Side-chain substitutions in a minibinder against a DUF4177 protein

The target was a DUF4177 domain-containing protein from Paracoccaceae: MRFEYSVIPAPTRTEKSREAKTPTDRFALTLTAELNRMAAEGWEYLRADVLPSEERSGLTGRATVYHNVLVFRRPQAADPEVKRLPQPEATPAPVTTATATAPDPA

The starting design was an 84-residue minibinder: SLPPVPPAELRGYRPEGPNVFRLPDGRYVAFMYFSRRDGDEEVFFPILTEAFDSPRAAFDQLLRVTVDPADRAAIRRFIRRNGF

Computed backbone of the complex, before any changes:
Amino acid sequence: MRFEYSVIPAPTRTEKSREAKTPTDRFALTLTAELNRMAAEGWEYLRADVLPSEERSGLTGRATVYHNVLVFRRPQAADPEVKRLPQPEATPAPVTTATATAPDPA
Amino acid sequence: SLPPVPPAELRGYRPEGPNVFRLPDGRYVAFMYFSRRDGDEEVFFPILTEAFDSPRAAFDQLLRVTVDPADRAAIRRFIRRNGF
């Protein structure tokens, strides 16, 4: 089976909630909402990752910046891509005919 | 498996504690949550596990990637308190 993948930044801000009493509970609500939004588009959560990148930092040189990201996959449709109307620009990932090989089991 | 998060990325952050949530497919993801102040706002840095069939399996992975003894203790305490 072929898959397509989407990588998005992890939320860095939580939703205000009177029902969630701790920061971690508020984050759980925020993350649940994000994952459900992705699931509505067919995306399955695979993992999170913290990925380094080297960035220029002013005149003093380089800094390592860490990107906290969420990784999703979904099956690539064999046919219906040509039958859809143009996608809204807010699509979480580009829809392409190119696919990545599914990740091997860890 | 997840690599450990470099301590430099967590500089200035304080731990908010661990938690766990359930995915739509019934699997679980555990996380450790950190915060710091950035001007008038609070910025968060979560460390999440992969998805597992039980909360305990997710916390076992979280412990494998958590090196700070106080954070490990907080995770173990959370596991005990919640019966995982």

The site spanned a target helix bearing Phe27, Leu31 and Leu35, target strands bearing Tyr45, Arg47, Tyr66 and Asn68, and a target loop around Thr12. The binder met it with three strands and nearby loops.

All structures and binding outcomes described here were computed predictions, not measurements. Each trial modified the template, meaning the best design so far. Residues belong to the binder unless assigned to the target.

1. Phe44His/Pro46Tyr changed the third strand. Phe44 had touched target Thr12 and Thr14, while Pro46 lay against target Phe27 and made a backbone hydrogen bond to target Asn68. The bottom line was poorer predicted binding. No reliable pose emerged, so the new contacts and the role of each substitution remained uncertain.

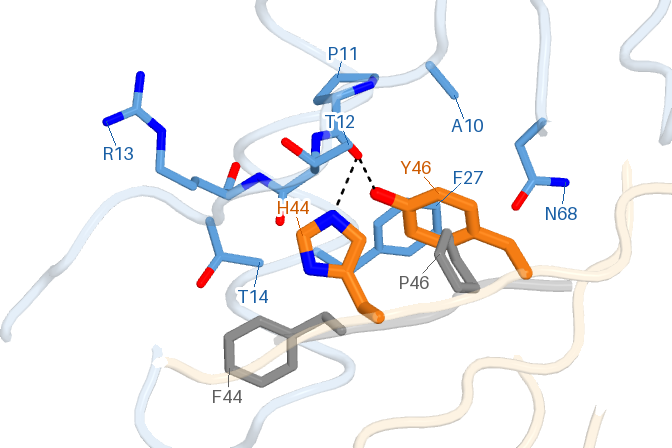
Phe44His/Pro46Tyr is shown near target Thr12, Phe27 and Asn68, with old side chains gray, new ones orange and target residues blue. Each close-up shows one of several predicted models, with close polar atoms joined by dashes; a bond that most other predictions lack is treated as absent in the text.

2. Glu9Gln/Pro46Ala altered a loop residue resting on target Tyr66 and the proline beside target Phe27. Applied to the template, the pair was predicted to be binding-neutral. Both new residues kept the old contacts, including the backbone bond to target Asn68, suggesting that another small residue could stand in for proline.

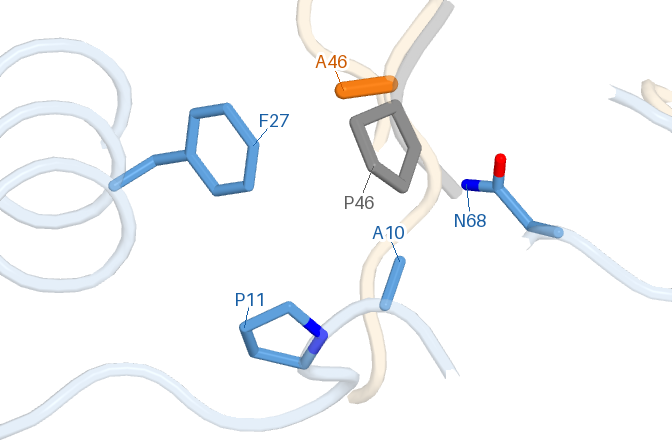
Pro46Ala is shown with target Phe27 and Asn68.

3. Glu9Ala shortened the loop side chain lying on target Tyr66. Predicted affinity stood far above that of the template, and this variant replaced it. Ala9 still touched target Tyr66, now joined by Ala8, and Leu2 reached target Arg47. Since uncharged glutamine had brought no gain in trial 2, small size probably mattered more than loss of charge, letting the loop settle against the ring.

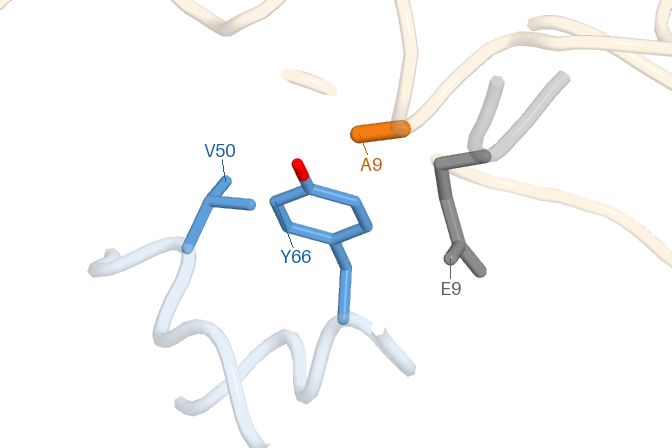
Glu9Ala is shown with target Val50 and Tyr66.

4. Pro24Asp/Thr49Phe replaced two loop residues. Pro24 had touched target Ala39, and the Thr49 backbone had bonded to target Tyr45. The net prediction was much poorer binding. Asp24 hydrogen-bonded to target Asn36, and Phe49 kept the backbone bond. Losing proline's rigidity or adding a bulky ring may have disturbed these loops.

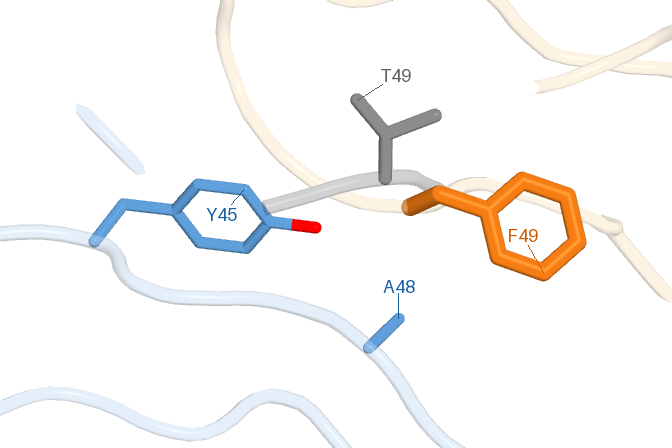
Thr49Phe is shown with target Tyr45 and Ala48.

5. Phe44Met/Ala51Met exchanged a ring that now lay against target Pro23, Thr24 and Phe27, and a loop alanine that grazed target Tyr45 and Leu46. On the template, the pair disfavored modelled binding. Met44 leaned toward the target's Thr12 loop, and Met51 met target Glu44 and Tyr45. Contacts from Glu16 and Pro24 disappeared, so extra bulk at position 51 may have nudged the binder aside.

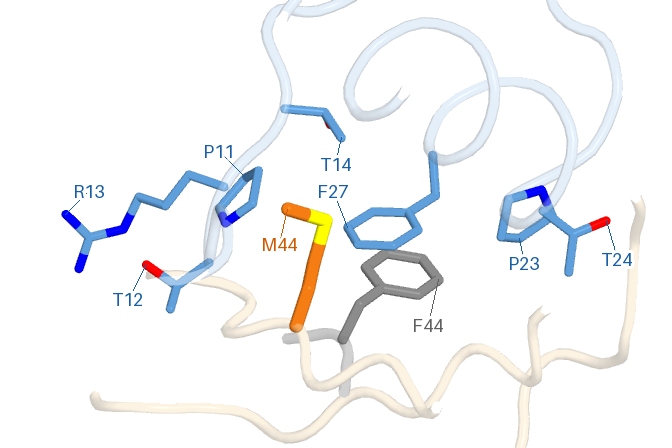
Phe44Met is shown with target Thr12, Arg13, Thr14 and Phe27.

6. Pro46Phe/Glu50Leu replaced the proline touching target Phe27 and Leu31 and a loop glutamate beside target Arg47. Computed affinity fell far below the template's. Phe46 reached target Ala10 and Leu70, and Leu50 stayed against target Arg47, which Leu2 no longer touched. The ring may have crowded a small space, or leucine may have been a poor neighbor for a positive charge.

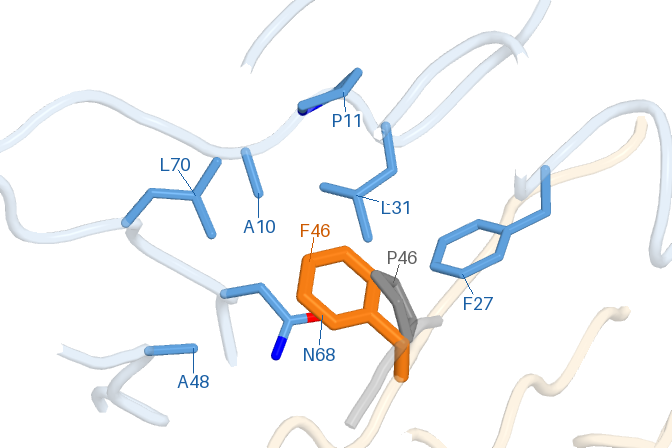
Pro46Phe is shown with target Ala10, Phe27, Asn68 and Leu70.

7. Phe44Gln/Ala51Val changed the ring on the target helix and the alanine at the edge of target Tyr45. Overall, predicted binding was poorer. Gln44 hydrogen-bonded to the backbone of target Arg13 and Thr14, and Val51 pressed on target Tyr45. Glu16 and Pro24 lost contacts as in trial 5, again casting suspicion on a larger residue 51 without isolating it.

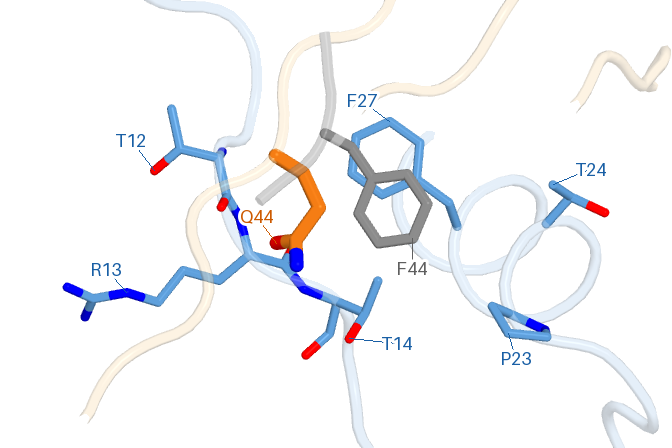
Phe44Gln is shown with target Thr12, Arg13, Thr14 and Phe27.

8. Leu2Phe/Phe21Tyr altered a loop leucine on target Arg47 and a first-strand ring on target Thr32 and Leu35. Introduced into the template, the pair was predicted to disfavor binding. Both residues kept their partners, Tyr21 added a hydrogen bond to target Asn36, and Glu50 formed a salt bridge with target Arg47. These contacts did not explain the decline.

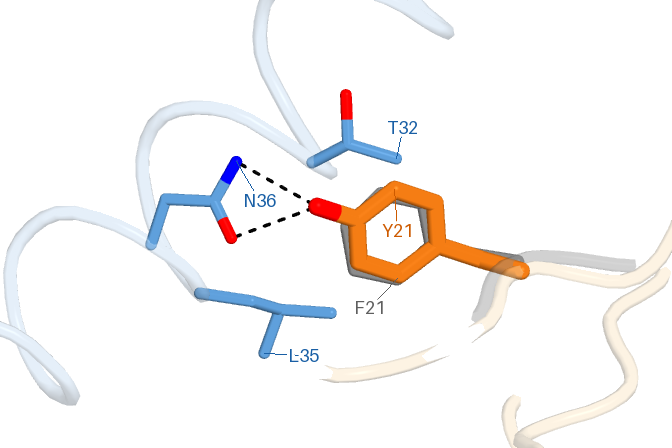
Phe21Tyr is shown with target Thr32, Leu35 and Asn36.

9. Arg27Trp/Glu50Trp replaced a second-strand arginine, salt-bridged to target Glu44, and the glutamate beside target Arg47. Expected affinity stood far below that of the template. Trp27 found no lasting partner, Trp50 lay on target Arg47, and the binder shifted on the target. Two large rings in place of flexible, charged side chains were probably hard to accommodate.

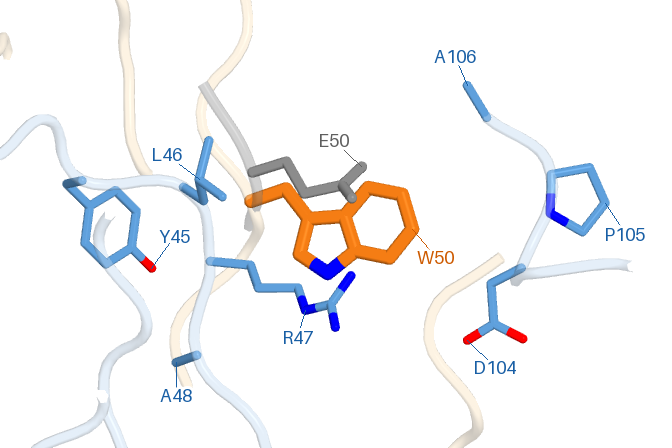
Glu50Trp is shown with target Tyr45, Leu46 and Arg47.

10. Asp38Tyr/Phe45Ser changed a second-strand aspartate, salt-bridged to target Arg13, and a third-strand ring covering target Val50 and Asn68. The computed result was poorer binding. Tyr38 made no stable contact, while Ser45 hydrogen-bonded to target Asn68 but no longer reached target Val50. That polar bond probably could not repay the lost packing and charge pairing.

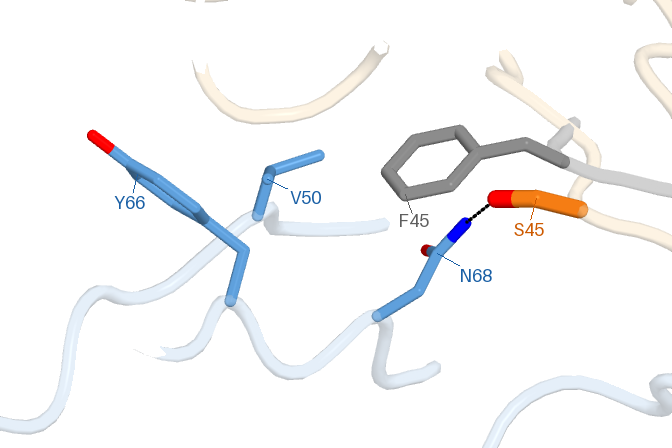
Phe45Ser is shown with target Val50, Tyr66 and Asn68.

11. Phe21Val removed the ring lying on target Thr32 and Leu35. Applied to the template, it was neutral for predicted binding and was not retained. Val21 touched target Ala28 and Leu31 instead, and Phe31 gained contact with target Phe27 and Ala28. One hydrophobic arrangement apparently replaced another of similar worth.

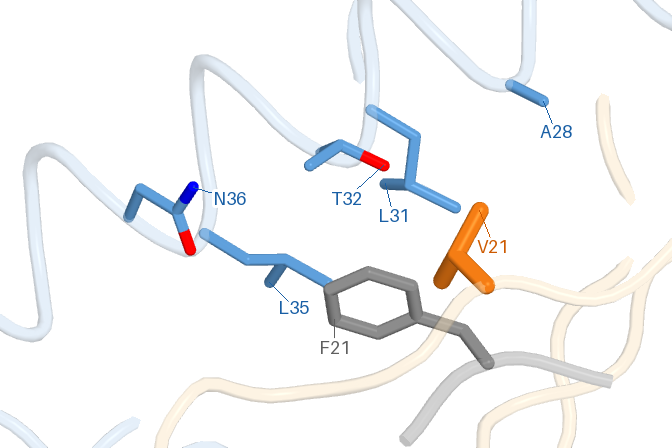
Phe21Val is shown with target Ala28, Leu31, Thr32 and Leu35.

12. Arg27Lys/Thr49Val exchanged the arginine paired with target Glu44 and the threonine whose backbone bonded to target Tyr45. Modelled affinity dropped far below the template's. Lys27 did not hold the salt bridge, whereas Val49 kept the backbone bond. As in trial 4, residue 49 had lost its hydroxyl, which may help shape the loop, but the salt bridge vanished in both trials too, leaving the cause unresolved.

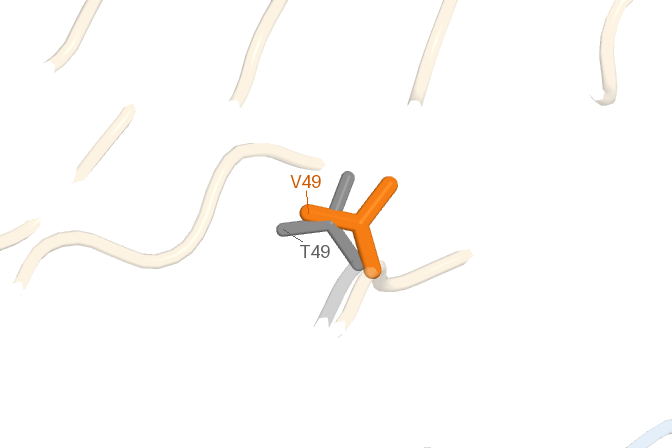
Thr49Val is shown with no target residue near enough to be drawn.

13. Phe44Gln/Val65Arg changed the ring on target Pro23, Thr24 and Phe27, and a helix valine with no regular target contact. The bottom line was improved predicted binding, and the variant became the template. Gln44 touched target Thr12, Arg13 and Phe27, while Arg65 hydrogen-bonded to the backbone of target Ala48. Arginine's reach may have helped, or glutamine may have done better with Ala51 intact than it had in trial 7.

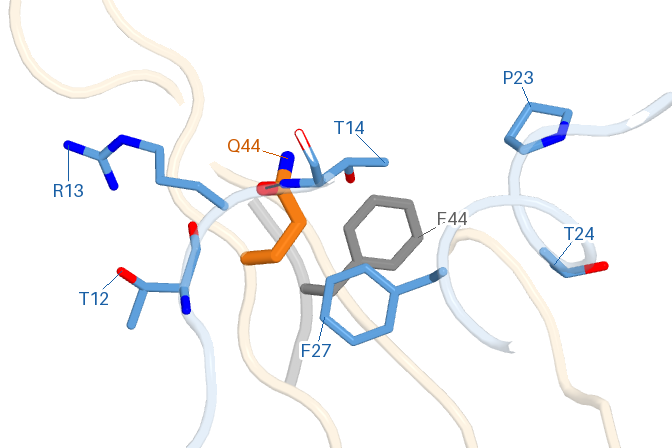
Phe44Gln is shown with target Thr12, Arg13, Pro23 and Phe27.

14. Leu2Trp enlarged the loop residue on target Arg47. In the template, it was computed to be binding-neutral. Trp2 kept the same partner and nothing changed elsewhere, suggesting that this peripheral position had little use for extra surface.

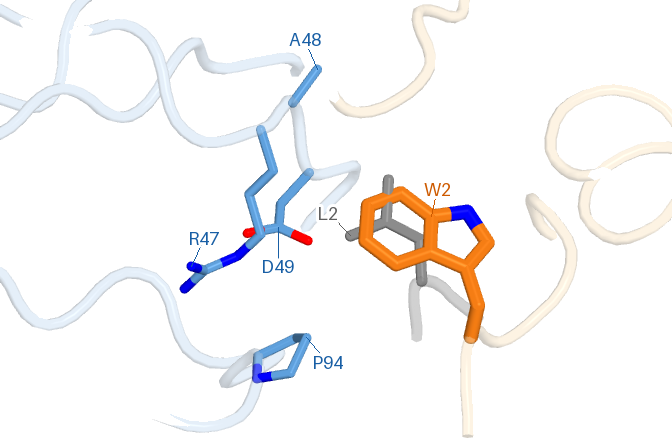
Leu2Trp is shown with target Arg47, Ala48 and Asp49.

15. Phe21Val/Tyr33Leu replaced two rings facing the target helix. Phe21 had touched target Leu31, Thr32 and Leu35. Tyr33, in the second strand, had covered target Pro23, Thr24 and Phe27 and bonded to that proline's backbone. Predicted affinity rose above the template's, and both substitutions were carried forward. Val21 moved to target Ala28 and Leu31, and Leu33 kept the packing without the hydrogen bond. Phe21Val alone had been neutral on an earlier template, so the gain probably came from Leu33 or from the two fitting together.

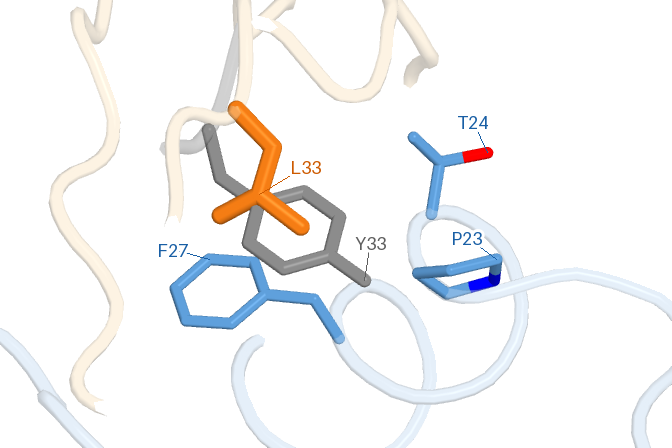
Tyr33Leu is shown with target Pro23, Thr24 and Phe27.

16. Pro24Ala/Gln44Phe altered a proline that now only brushed target Asn36 and Ala39, and the glutamine along the target's Thr12 loop and Phe27. On balance, predicted binding was unaffected. Ala24 remained marginal, while Phe44 kept the backbone bond to target Thr12 and also reached target Pro23. That bond may have mattered more than the choice of side chain.

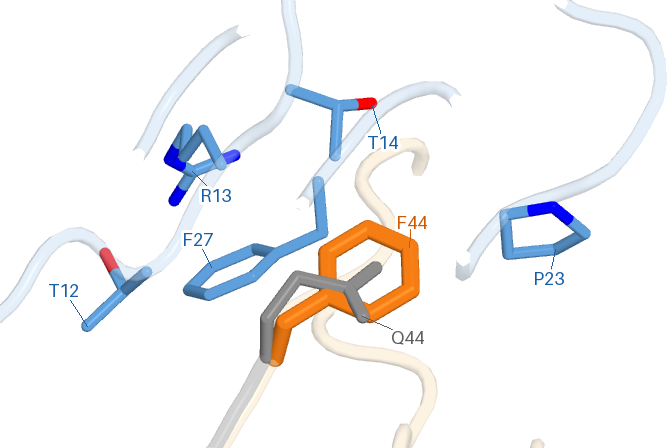
Gln44Phe is shown with target Thr12, Arg13, Pro23 and Phe27.

17. Val21Ile/Arg65Phe changed the valine on target Ala28 and Leu31 and the arginine bonded to target Ala48. Applied to the template, the pair neither favored nor disfavored modelled binding. Ile21 kept the same partners, and Phe65 had no persistent target contact. The arginine's hydrogen bond thus seemed dispensable, unless isoleucine offset its loss.

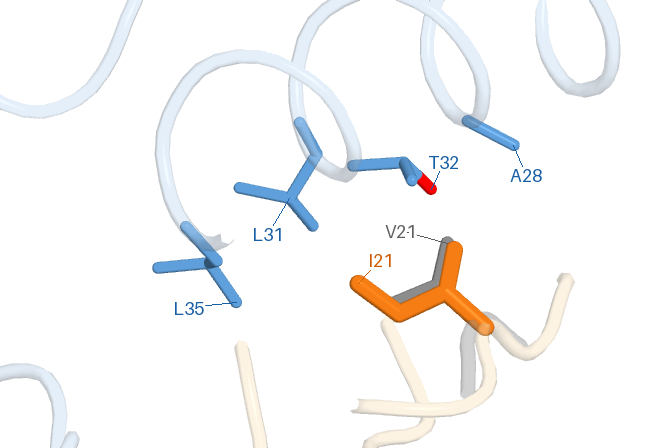
Val21Ile is shown with target Ala28, Leu31, Thr32 and Leu35.

18. Gly17Asp/Arg27Thr replaced a first-strand glycine skimming target Thr24 and the arginine paired with target Glu44. Expected affinity stood level with the template's. Asp17 lay against target Thr24 and made a backbone hydrogen bond to it, while Thr27 lost touch with the target. Either the new contact compensated, or the salt bridge was worth little and the losses in trials 9 and 12 arose mainly at positions 50 and 49.

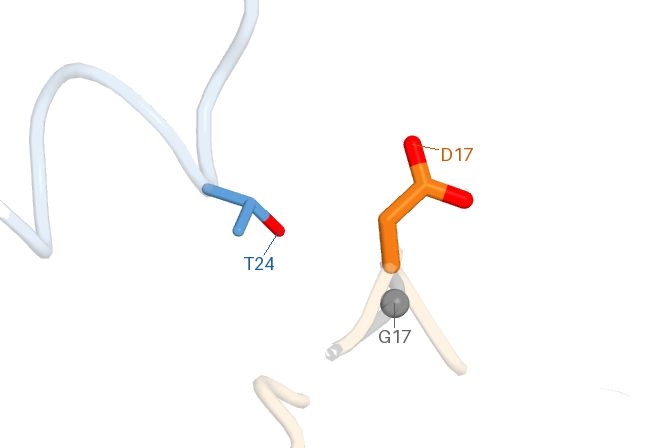
Gly17Asp is shown with target Thr24.

The best design came from trial 15 and carried Glu9Ala/Phe21Val/Tyr33Leu/Phe44Gln/Val65Arg. It was predicted to bind far better than the starting design, with a confidently modelled interface.

Its sequence was: SLPPVPPAALRGYRPEGPNVVRLPDGRYVAFMLFSRRDGDEEVQFPILTEAFDSPRAAFDQLLRRTVDPADRAAIRRFIRRNGF

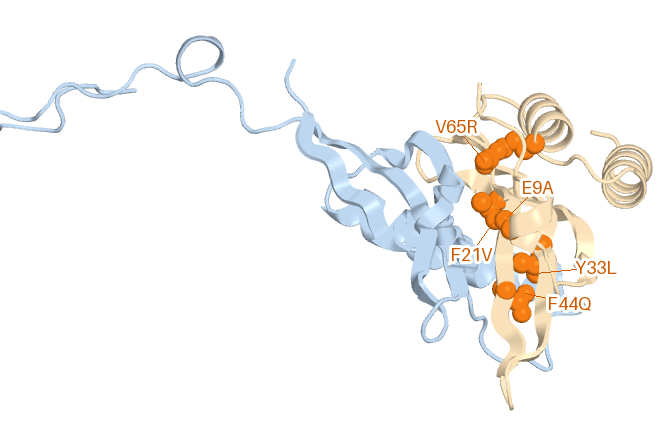
The whole final complex is shown with the target pale blue, the binder pale orange and the side chains that differ from the start as orange spheres.

For this target, the predictions favored a hydrophobic face against its helix, with aliphatic residues at binder positions 21 and 33 alongside Phe31 and Leu48, and with Phe45 covering target Val50. Backbone hydrogen bonds from positions 44, 46 and 49 held target Thr12, Asn68 and Tyr45, respectively. Position 44 accepted glutamine or phenylalanine, and position 46 proline or alanine. The clearest single preference was for a small residue, alanine, at position 9 against target Tyr66. Arginines at positions 27 and 65 supplied polar contacts, though each could be replaced in one paired substitution.

The predictions argued against aromatic rings at position 46, enlarging Ala51, hydrophobic replacements for Thr49 or Glu50, and giving up Asp38 and Phe45 together. These cautions all came from paired substitutions, so each remained an inference. Added bulk or an extra hydrogen bond was no assurance of stronger predicted binding.